Fitting a minibinder to transcription elongation factor GreA

How does a small helical protein hold on to a surface where greasy side chains lie among charges and exposed backbone? Covering hydrocarbon is favorable, but any polar group covered with it needs a partner to replace water. That is the problem at this site on transcription elongation factor GreA.

Target sequence: MIVSGSIPMTERGLRQLQDELKNLTFVERPQVIAEIAKARSYGDLSENAEYAAAKERQNLVERRIRYIEERISRAQVVDLRMLSGNKVFFGAHVLLEEGEGEREVEYQIVGADEANIQEGRLSIEAPLAKALIGKEVGDFITLTIAQKKKEFLIKSVKYISDVDSCVNPSL

Starting binder, 69 residues: SRRRRRRFEEMFEEALELLELFYGDAPDDDLWEEVERFMERLMESGRFSREEIPEAANEIMEEYQRRRQ

Co-folded model of the target and the binder:
């Protein structure tokens, strides 16, 4: 399903990159251009420092734009609504049991651009995700972490659409 | 003190485990972002004070970079 050399992401992940690109292009870039023009209008040392800071920020903004454009151009959006089964693949929600029942945790395997482990989104590039890909419910995986052997049991695998995962009961 | 040392050792192991398991060879910018979030959680939980954060974060990153060699 994932093409070699492509960057897998969810629809949410692509939208987030596109929104950031719009903000950089239509808000940040014009702002920094104006800051540079204002700094050029002054002739003392203070304005020289302001000019240098504005140029530094311009470089950061332009680098981020190019990075995001490259990510989007290589993106392979995975439609989570079309996924199913008990095999771990991109987009899976995986319930893991660590150790001998000591702890259960759940992660969704997502693209690197939308990973956030505190929110349960595990990068497909992470060592844990790499060990999980291709495994099935009931399989064990073993990793050596901090010089200790860690074993995980795959308790369940589910594929849930972005819409379903974003439901807020208070609405 | 023995209490302070133990607290730092536990924090240290937690952080390194987190980075090794979830980040691996990720770029330094991504690693720093996670370390910042980790230390923020420790501060919010009362396990560490704001004054302790910069030194702890630097030590975590130095040790993790050493292990990646």
């Amino acid at each position: 399903m994932i093409v070699s050399g492509s960057i897998p992401m969810t629809e949410r992940g692509l939208r987030q990159l596109q929104d950031e690109l719009k903000n950089l292009t239509f808000v940040e870039r014009p702002q920094v251009i104006a800051e540079i023009a204002k700094a050029r209008s002054y002739g003392d040392l203070s304005e020289n420092a302001e000019y240098a800071a504005a140029k530094e920020r311009q470089n950061l903004v332009e680098r981020r734009i190019r990075y995001i454009e490259e990510r989007i151009s290589r993106a392979q959006v995975v439609d989570l609504r079309m996924l199913s089964g008990n095999k771990v693949f991109f987009g899976a929600h995986v319930l893991l049991e660590e150790g001998e029942g000591e702890r259960e945790v759940e992660y969704q395997i997502v693209g690197a651009d939308e990973a956030n482990i505190q929110e349960g989104r595990l990068s497909i590039e992470a060592p844990l995700a790499k060990a999980l890909i291709g495994k099935e419910v009931g399989d064990f995986i073993t990793l050596t972490i901090a010089q200790k052997k860690k074993e995980f049991l795959i308790k369940s695998v589910k594929y849930i659409s972005d819409v379903d995962s974003c439901v807020n009961p208070s609405l | 003190s023995r209490r302070r040392r133990r607290r730092f050792e536990e924090m240290f192991e937690e952080a390194l485990e987190l980075l090794e398991l979830f980040y691996g060879d990720a770029p330094d910018d991504d690693l720093w972002e996670e370390v910042e979030r980790f230390m923020e959680r420790l501060m919010e939980s009362g396990r560490f004070s704001r004054e302790e954060i910069p030194e702890a974060a630097n030590e975590i990153m130095e040790e993790y970079q050493r292990r990646r060699q």

Every structure and binding effect here is computed, so however plausible, none is a measurement. Each step edits the best design so far, called the template, which stays in place unless a variant beats it.

1. Q: Is the variant with E13W, E17W, E20I and F22W predicted to bind better? A: No, it is predicted far worse, with no reliable placement on the target. In the template's first helix, Glu17 forms a salt bridge with target Lys150, and Phe22 nestles against target Tyr107, Ile117, Leu122 and Leu128. Bulky tryptophans may crowd these spots, but no edit is tested alone.

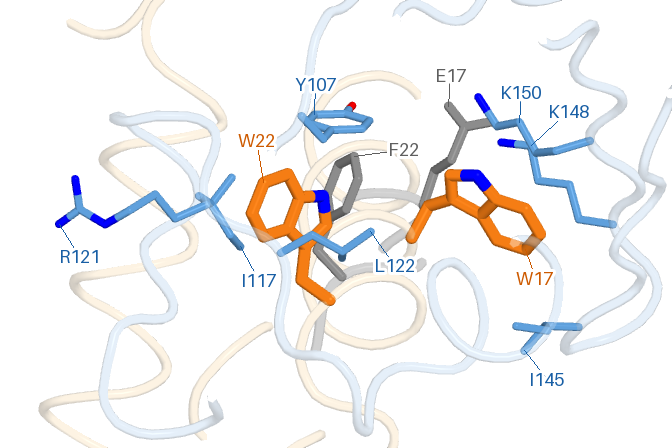
F22W and E17W near target Tyr107, Leu122 and Lys150, with old side chains gray, new ones orange and target residues blue. Here and below, any dashes link polar atoms that lie close in one sampled model; the discussion ignores those that don't recur across predictions.

2. Q: How would E17D, E20K, F22V and G24F change the interaction? A: They would weaken it greatly, the prediction says, leaving the binding mode uncertain. Binder Glu20 normally hydrogen-bonds to the backbone of target Ala146, a role lysine may fill poorly. Aspartate also shortens the reach toward target Lys150, and valine removes an aromatic ring.

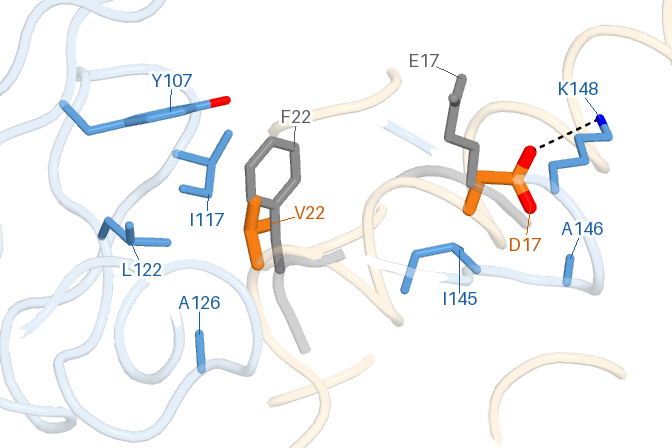
F22V and E17D with target Tyr107, Leu122 and Ile145.

3. Q: What is the expected outcome of E36R and N58D? A: Likely improved, and this becomes the template. The binder shifts. Asn58, on its third helix, had no steady contact, whereas Asp58 hydrogen-bonds to the backbone of target Ile117 and Gln118. Binder Leu18, Tyr23 and Pro54 gather around Ile117, while Leu21 loses a backbone bond to target Leu128. A carboxylate suits backbone NH groups and position 36 stays out of contact, so Asp58 is the likelier cause, though unproven.

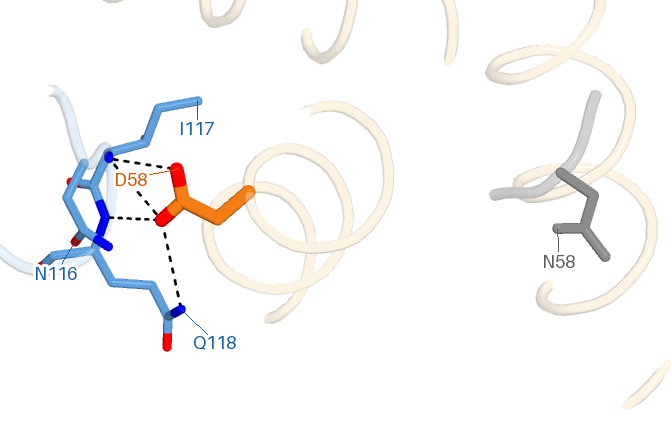
N58D beside target Asn116, Ile117 and Gln118, with the old binder laid onto the new pose.

4. Q: Are E13D, L18F, L21M and Y23F predicted to make a better binder? A: No, a far worse one, with no dependable pose. The edits look conservative, yet all alter template contacts. Glu13 pairs with target Lys148, the leucines meet hydrophobic side chains, and Tyr23 hydrogen-bonds to the backbone of target Ala115, presumably through the hydroxyl that phenylalanine lacks.

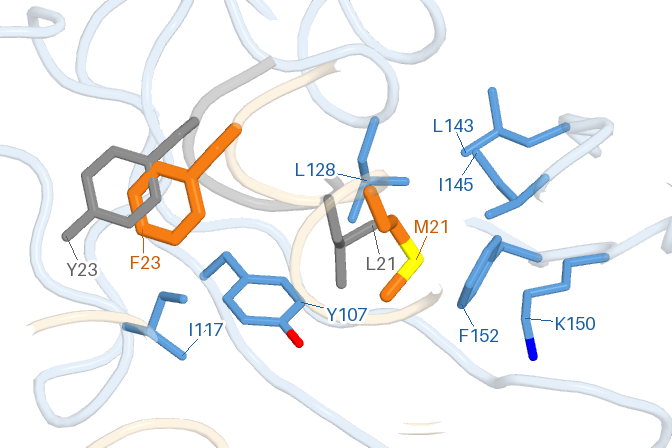
L21M and Y23F with target Ile117, Leu128 and Ile145.

5. Q: How would E17S, L18E, F22Y and E55L affect binding? A: They are predicted to weaken it sharply, and no convincing complex emerges. Serine gives up salt bridges to target Lys148 and Lys150, while glutamate puts a charge where binder Leu18 touched target Ile117. Either could be costly, as could adding a hydroxyl to Phe22.

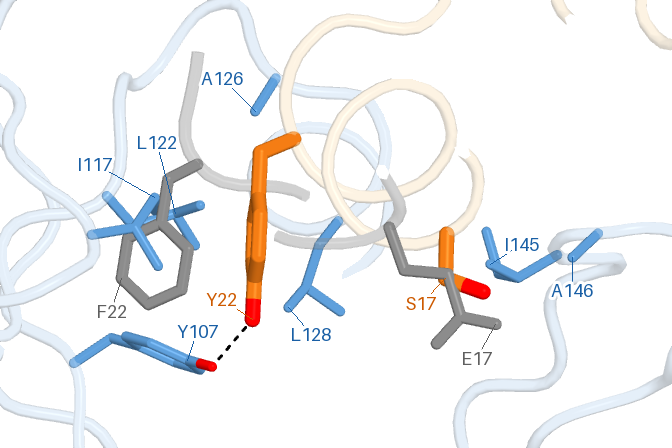
F22Y and E17S with target Tyr107, Leu122 and Ala146.

6. Q: What should we expect from L18I, F22M, A57I and D58E? A: Binding is likely much impaired, and the placement is uncertain. All the original binder residues adjoin target Ile117, although Ala57 only grazes it. Reshaping so much around one side chain may spoil the fit.

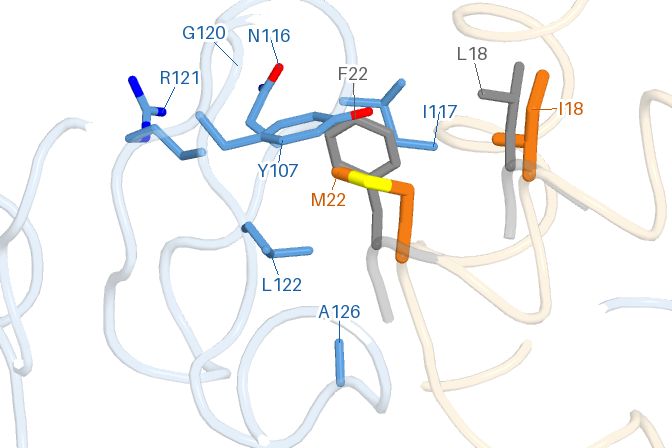
F22M and L18I with target Tyr107, Ile117 and Leu122.

7. Q: Is the Y23L and R66D variant predicted to be the better binder? A: No, it is predicted far worse and cannot be placed reliably. Leucine cannot supply Tyr23's side-chain hydrogen bonding near target Ala115. On the third helix, aspartate turns Arg66's salt bridge with target Glu20 into a possible repulsion.

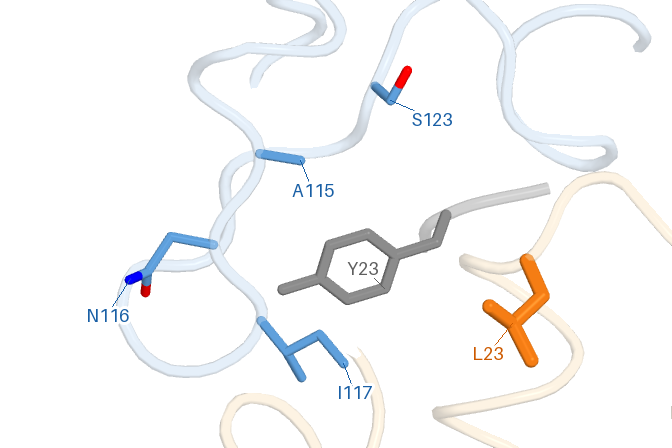
Y23L beside target Ala115, Asn116 and Ile117.

8. Q: How would E13D, E52D, D58N and Q69E change the interaction? A: They would weaken it greatly in the prediction, leaving no trustworthy pose. Restoring Asn58 removes the carboxylate facing the backbone of target Ile117 and Gln118. That fits step 3, but the edits also alter binder Glu13 and Gln69, which bond to target Lys148 and Arg64.

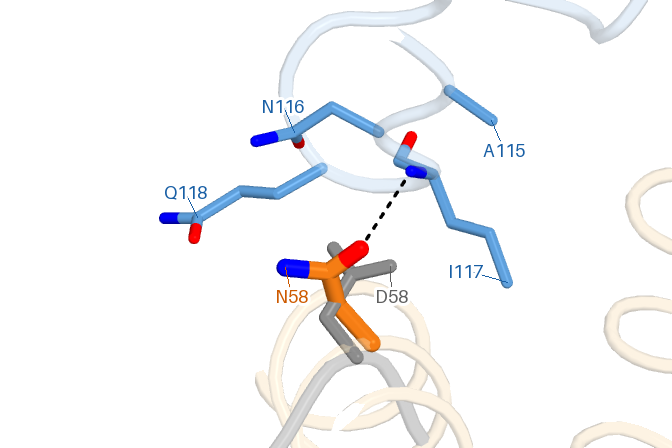
D58N beside target Asn116, Ile117 and Gln118.

9. Q: What is the expected outcome of F22V with R47L? A: Likely far below the template, with no settled binding mode. Binder Arg47 sits in a loop without steady target contact, so suspicion falls on Phe22. Its ring lies among target Tyr107, Ile117 and Leu122, a space valine probably cannot fill.

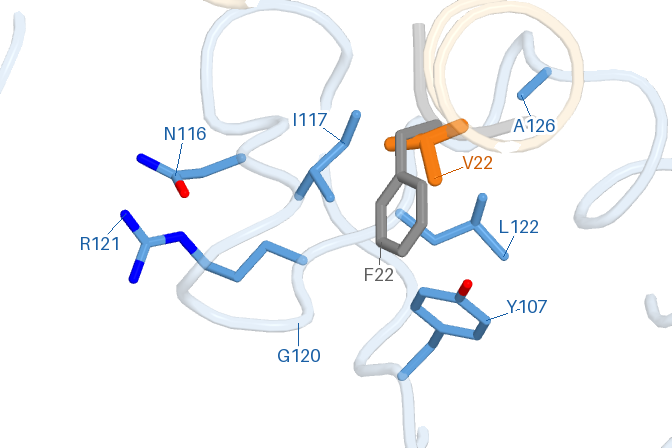
F22V with target Tyr107, Ile117 and Leu122.

10. Q: Is the L21M and F22Q variant predicted to bind better? A: No, far worse, and its position on the target is unclear. Glutamine brings a polar amide into Phe22's hydrophobic surroundings, while flexible methionine replaces the leucine against target Leu128 and Ile145. Their effects cannot be separated.

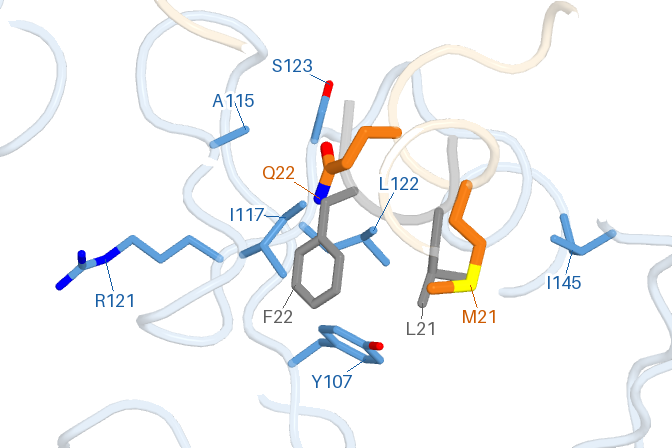
F22Q and L21M with target Tyr107, Leu122 and Ile145.

11. Q: How would L21W alone change the interaction? A: It would weaken the predicted binding greatly. Tryptophan keeps leucine's contacts with target Leu128 and Ile145 and also reaches Leu143, Lys150 and Phe152. However, binder Glu17 loses its salt bridge to Lys150, and binder Glu20 its hydrogen bond to target Ala146. The large ring seems to gain contact at its neighbors' expense.

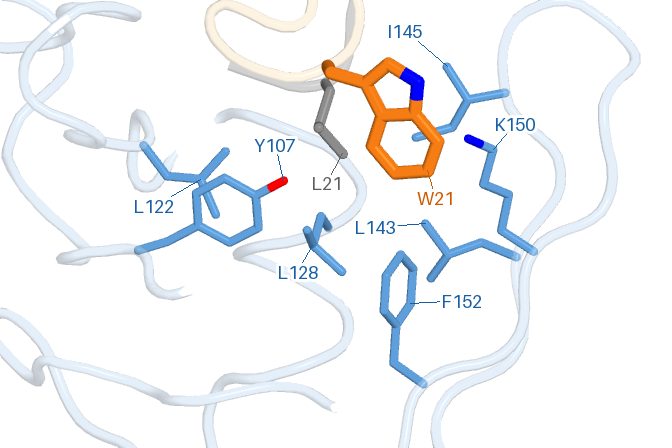
L21W among target Leu128, Ile145, Lys150 and Phe152.

12. Q: What should we expect from D58I and Q69V? A: Likely a large loss, with no credible docking arrangement. Both edits replace hydrogen-bonding side chains with hydrocarbon. Isoleucine cannot take over Asp58's bonds to the target backbone, and valine cannot keep Gln69's bond to target Arg64.

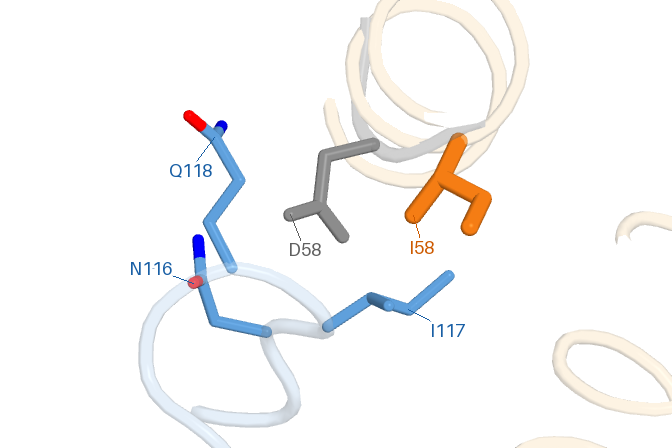
D58I near target Asn116, Ile117 and Gln118, with the variant laid onto the earlier design's pose.

13. Q: Is R66Y predicted to give the better binder? A: Yes, predicted better, and it becomes the template. Arg66 paired with target Glu20 but also sat near the like-charged target Arg64. Tyrosine instead rests against target Leu60 and Arg64. Relieving that repulsion and covering nonpolar surface apparently outweigh the lost salt bridge.

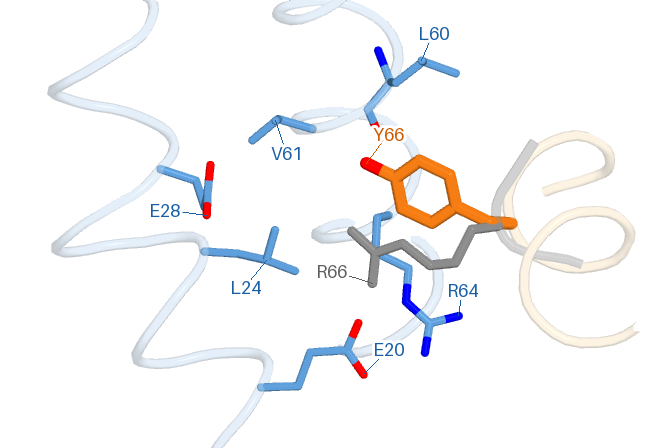
R66Y with target Glu20, Leu60 and Arg64.

14. Q: How would Y23L and D25F affect the interaction? A: They are predicted to weaken it severely. Leu23 loses tyrosine's contacts with target Ala115 and Ile117, and loop position 25 makes no steady contact before or after. Binder Phe22 also loses its backbone bond to target Ser123, suggesting that Tyr23 helps seat its neighbor.

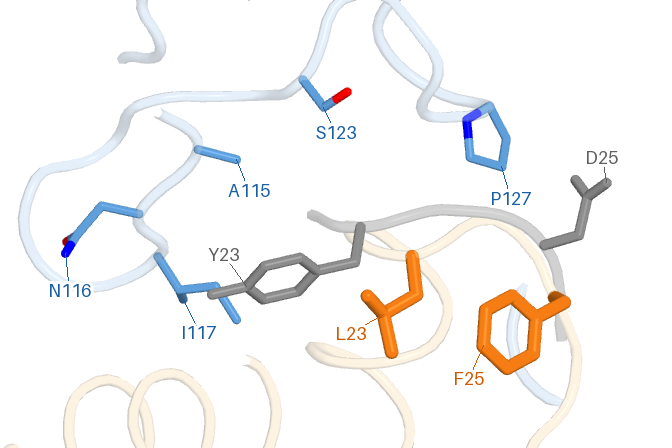
Y23L and D25F near target Ala115, Ile117 and Ser123.

15. Q: What is the expected outcome of E17L with E55K? A: Likely improved, and both edits enter the template. Leu17 gives up salt bridges to target Lys148 and Lys150 but still touches Ala146 and Lys150. Binder position 55 touches target Gln118 with either charge. Exposed salt bridges can be worth little, and leucine may suit lysine's hydrocarbon stem, though Lys55 could share the credit.

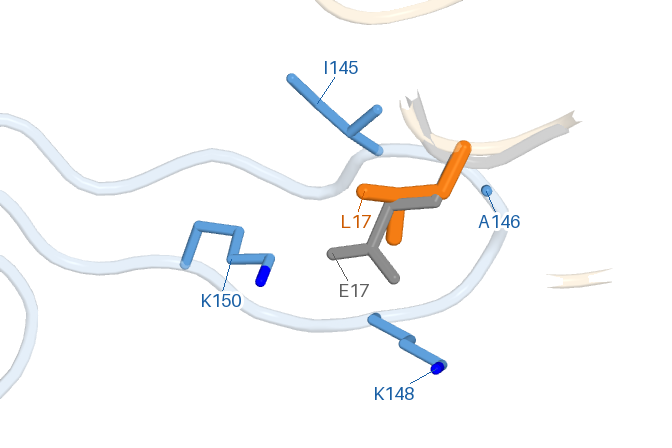
E17L beside target Ala146, Lys148 and Lys150.

16. Q: Is the L17E and Q69E variant predicted to bind better? A: No, predicted worse. Glu17 recovers its salt bridge with target Lys150 but loses leucine's contact with Ala146 and sits near the like-charged target Glu98. At the binder's tip, Glu69 keeps target Tyr67 but loses Arg64. This is consistent with a preference for Leu17, without isolating it.

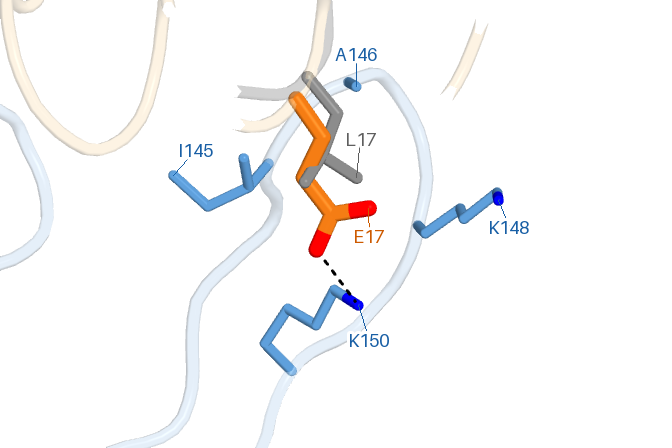
L17E beside target Ala146, Lys148 and Lys150.

17. Q: How would L18A change the interaction? A: It would weaken it greatly, by prediction. Alanine still touches target Ile117, as leucine did, so the contact partners alone do not explain the drop. A methyl group probably covers Ile117 less well, or gives less support to the binder's own fold.

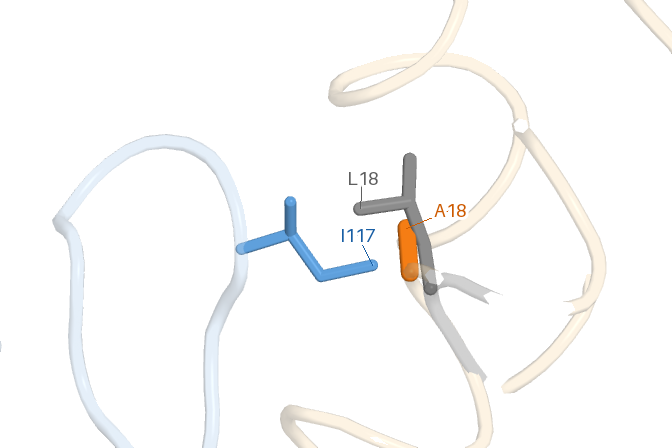
L18A beside target Ile117.

18. Q: What should we expect from L19I, P54A, Q65R and Q69L? A: Likely improved binding, and all are carried forward. Gln65 had no steady contact, whereas Arg65 hydrogen-bonds to the backbone of target Ala112. Leu69 keeps target Tyr67 but lets go of Arg64, Ala54 touches target Ile117 as proline did, and position 19 still only brushes it. The new bond may help, as may alanine's liking for helices, but neither is tested alone.

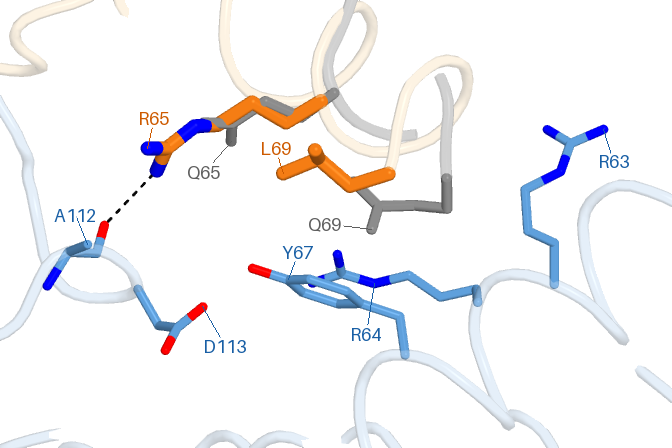
Q69L and Q65R with target Arg64, Tyr67 and Ala112.

19. Q: Is the K55R and R67W variant predicted to be the better binder? A: No, predicted worse. Arg55 touches target Gln118 as lysine did. Trp67 keeps the backbone hydrogen bond that Arg67 made to target Arg63 and adds contact with target Leu60. These contacts do not account for the decline.

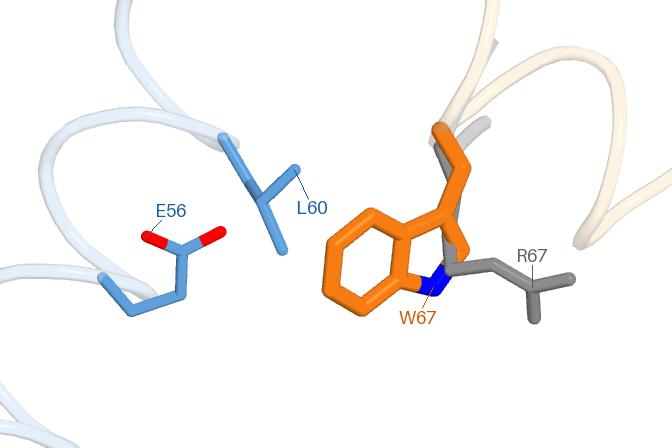
R67W near target Glu56 and Leu60.

The best design is the template from step 18, predicted to bind far better than the start, with a confidently modelled interface.

Final sequence: SRRRRRRFEEMFEEALLLIELFYGDAPDDDLWEEVRRFMERLMESGRFSREEIAKAADEIMEEYRYRRL

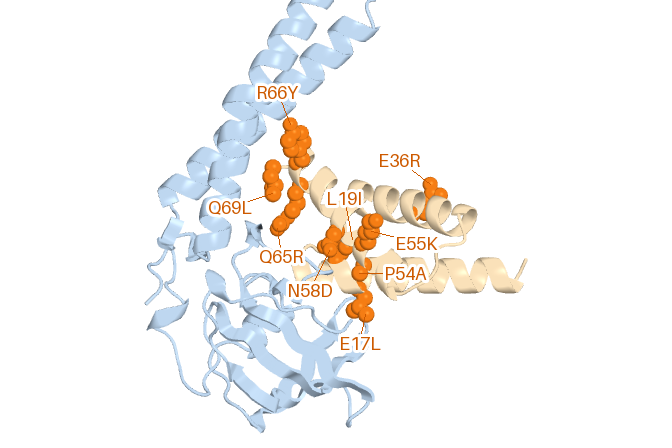
The final complex, with the target pale blue, the binder pale orange and side chains that differ from the start as orange spheres.

What does this target want? On the binder's first helix, the predictions favor Leu18 against target Ile117, Leu21 against target Leu128 and Ile145, and the Phe22 ring among target Tyr107, Ile117 and Leu122. Tyr23 lies against target Ala115 and Ile117, while Leu17 and Glu20 work beside target Ala146, the glutamate bonding to its backbone.

On the third helix, they favor Asp58 facing the backbone of target Ile117 and Gln118, a neutral aromatic Tyr66 against target Arg64, and possibly Arg65 reaching target Ala112.

The clearest things to avoid are shrinking Leu18 to alanine and enlarging Leu21 to tryptophan. Every variant replacing Phe22, Tyr23 or Asp58 also has much weaker predicted binding, though always alongside other edits. Overall, the predictions favor well-sized hydrophobic side chains and hydrogen bonds to the target's backbone over extra bulk or the preservation of every salt bridge.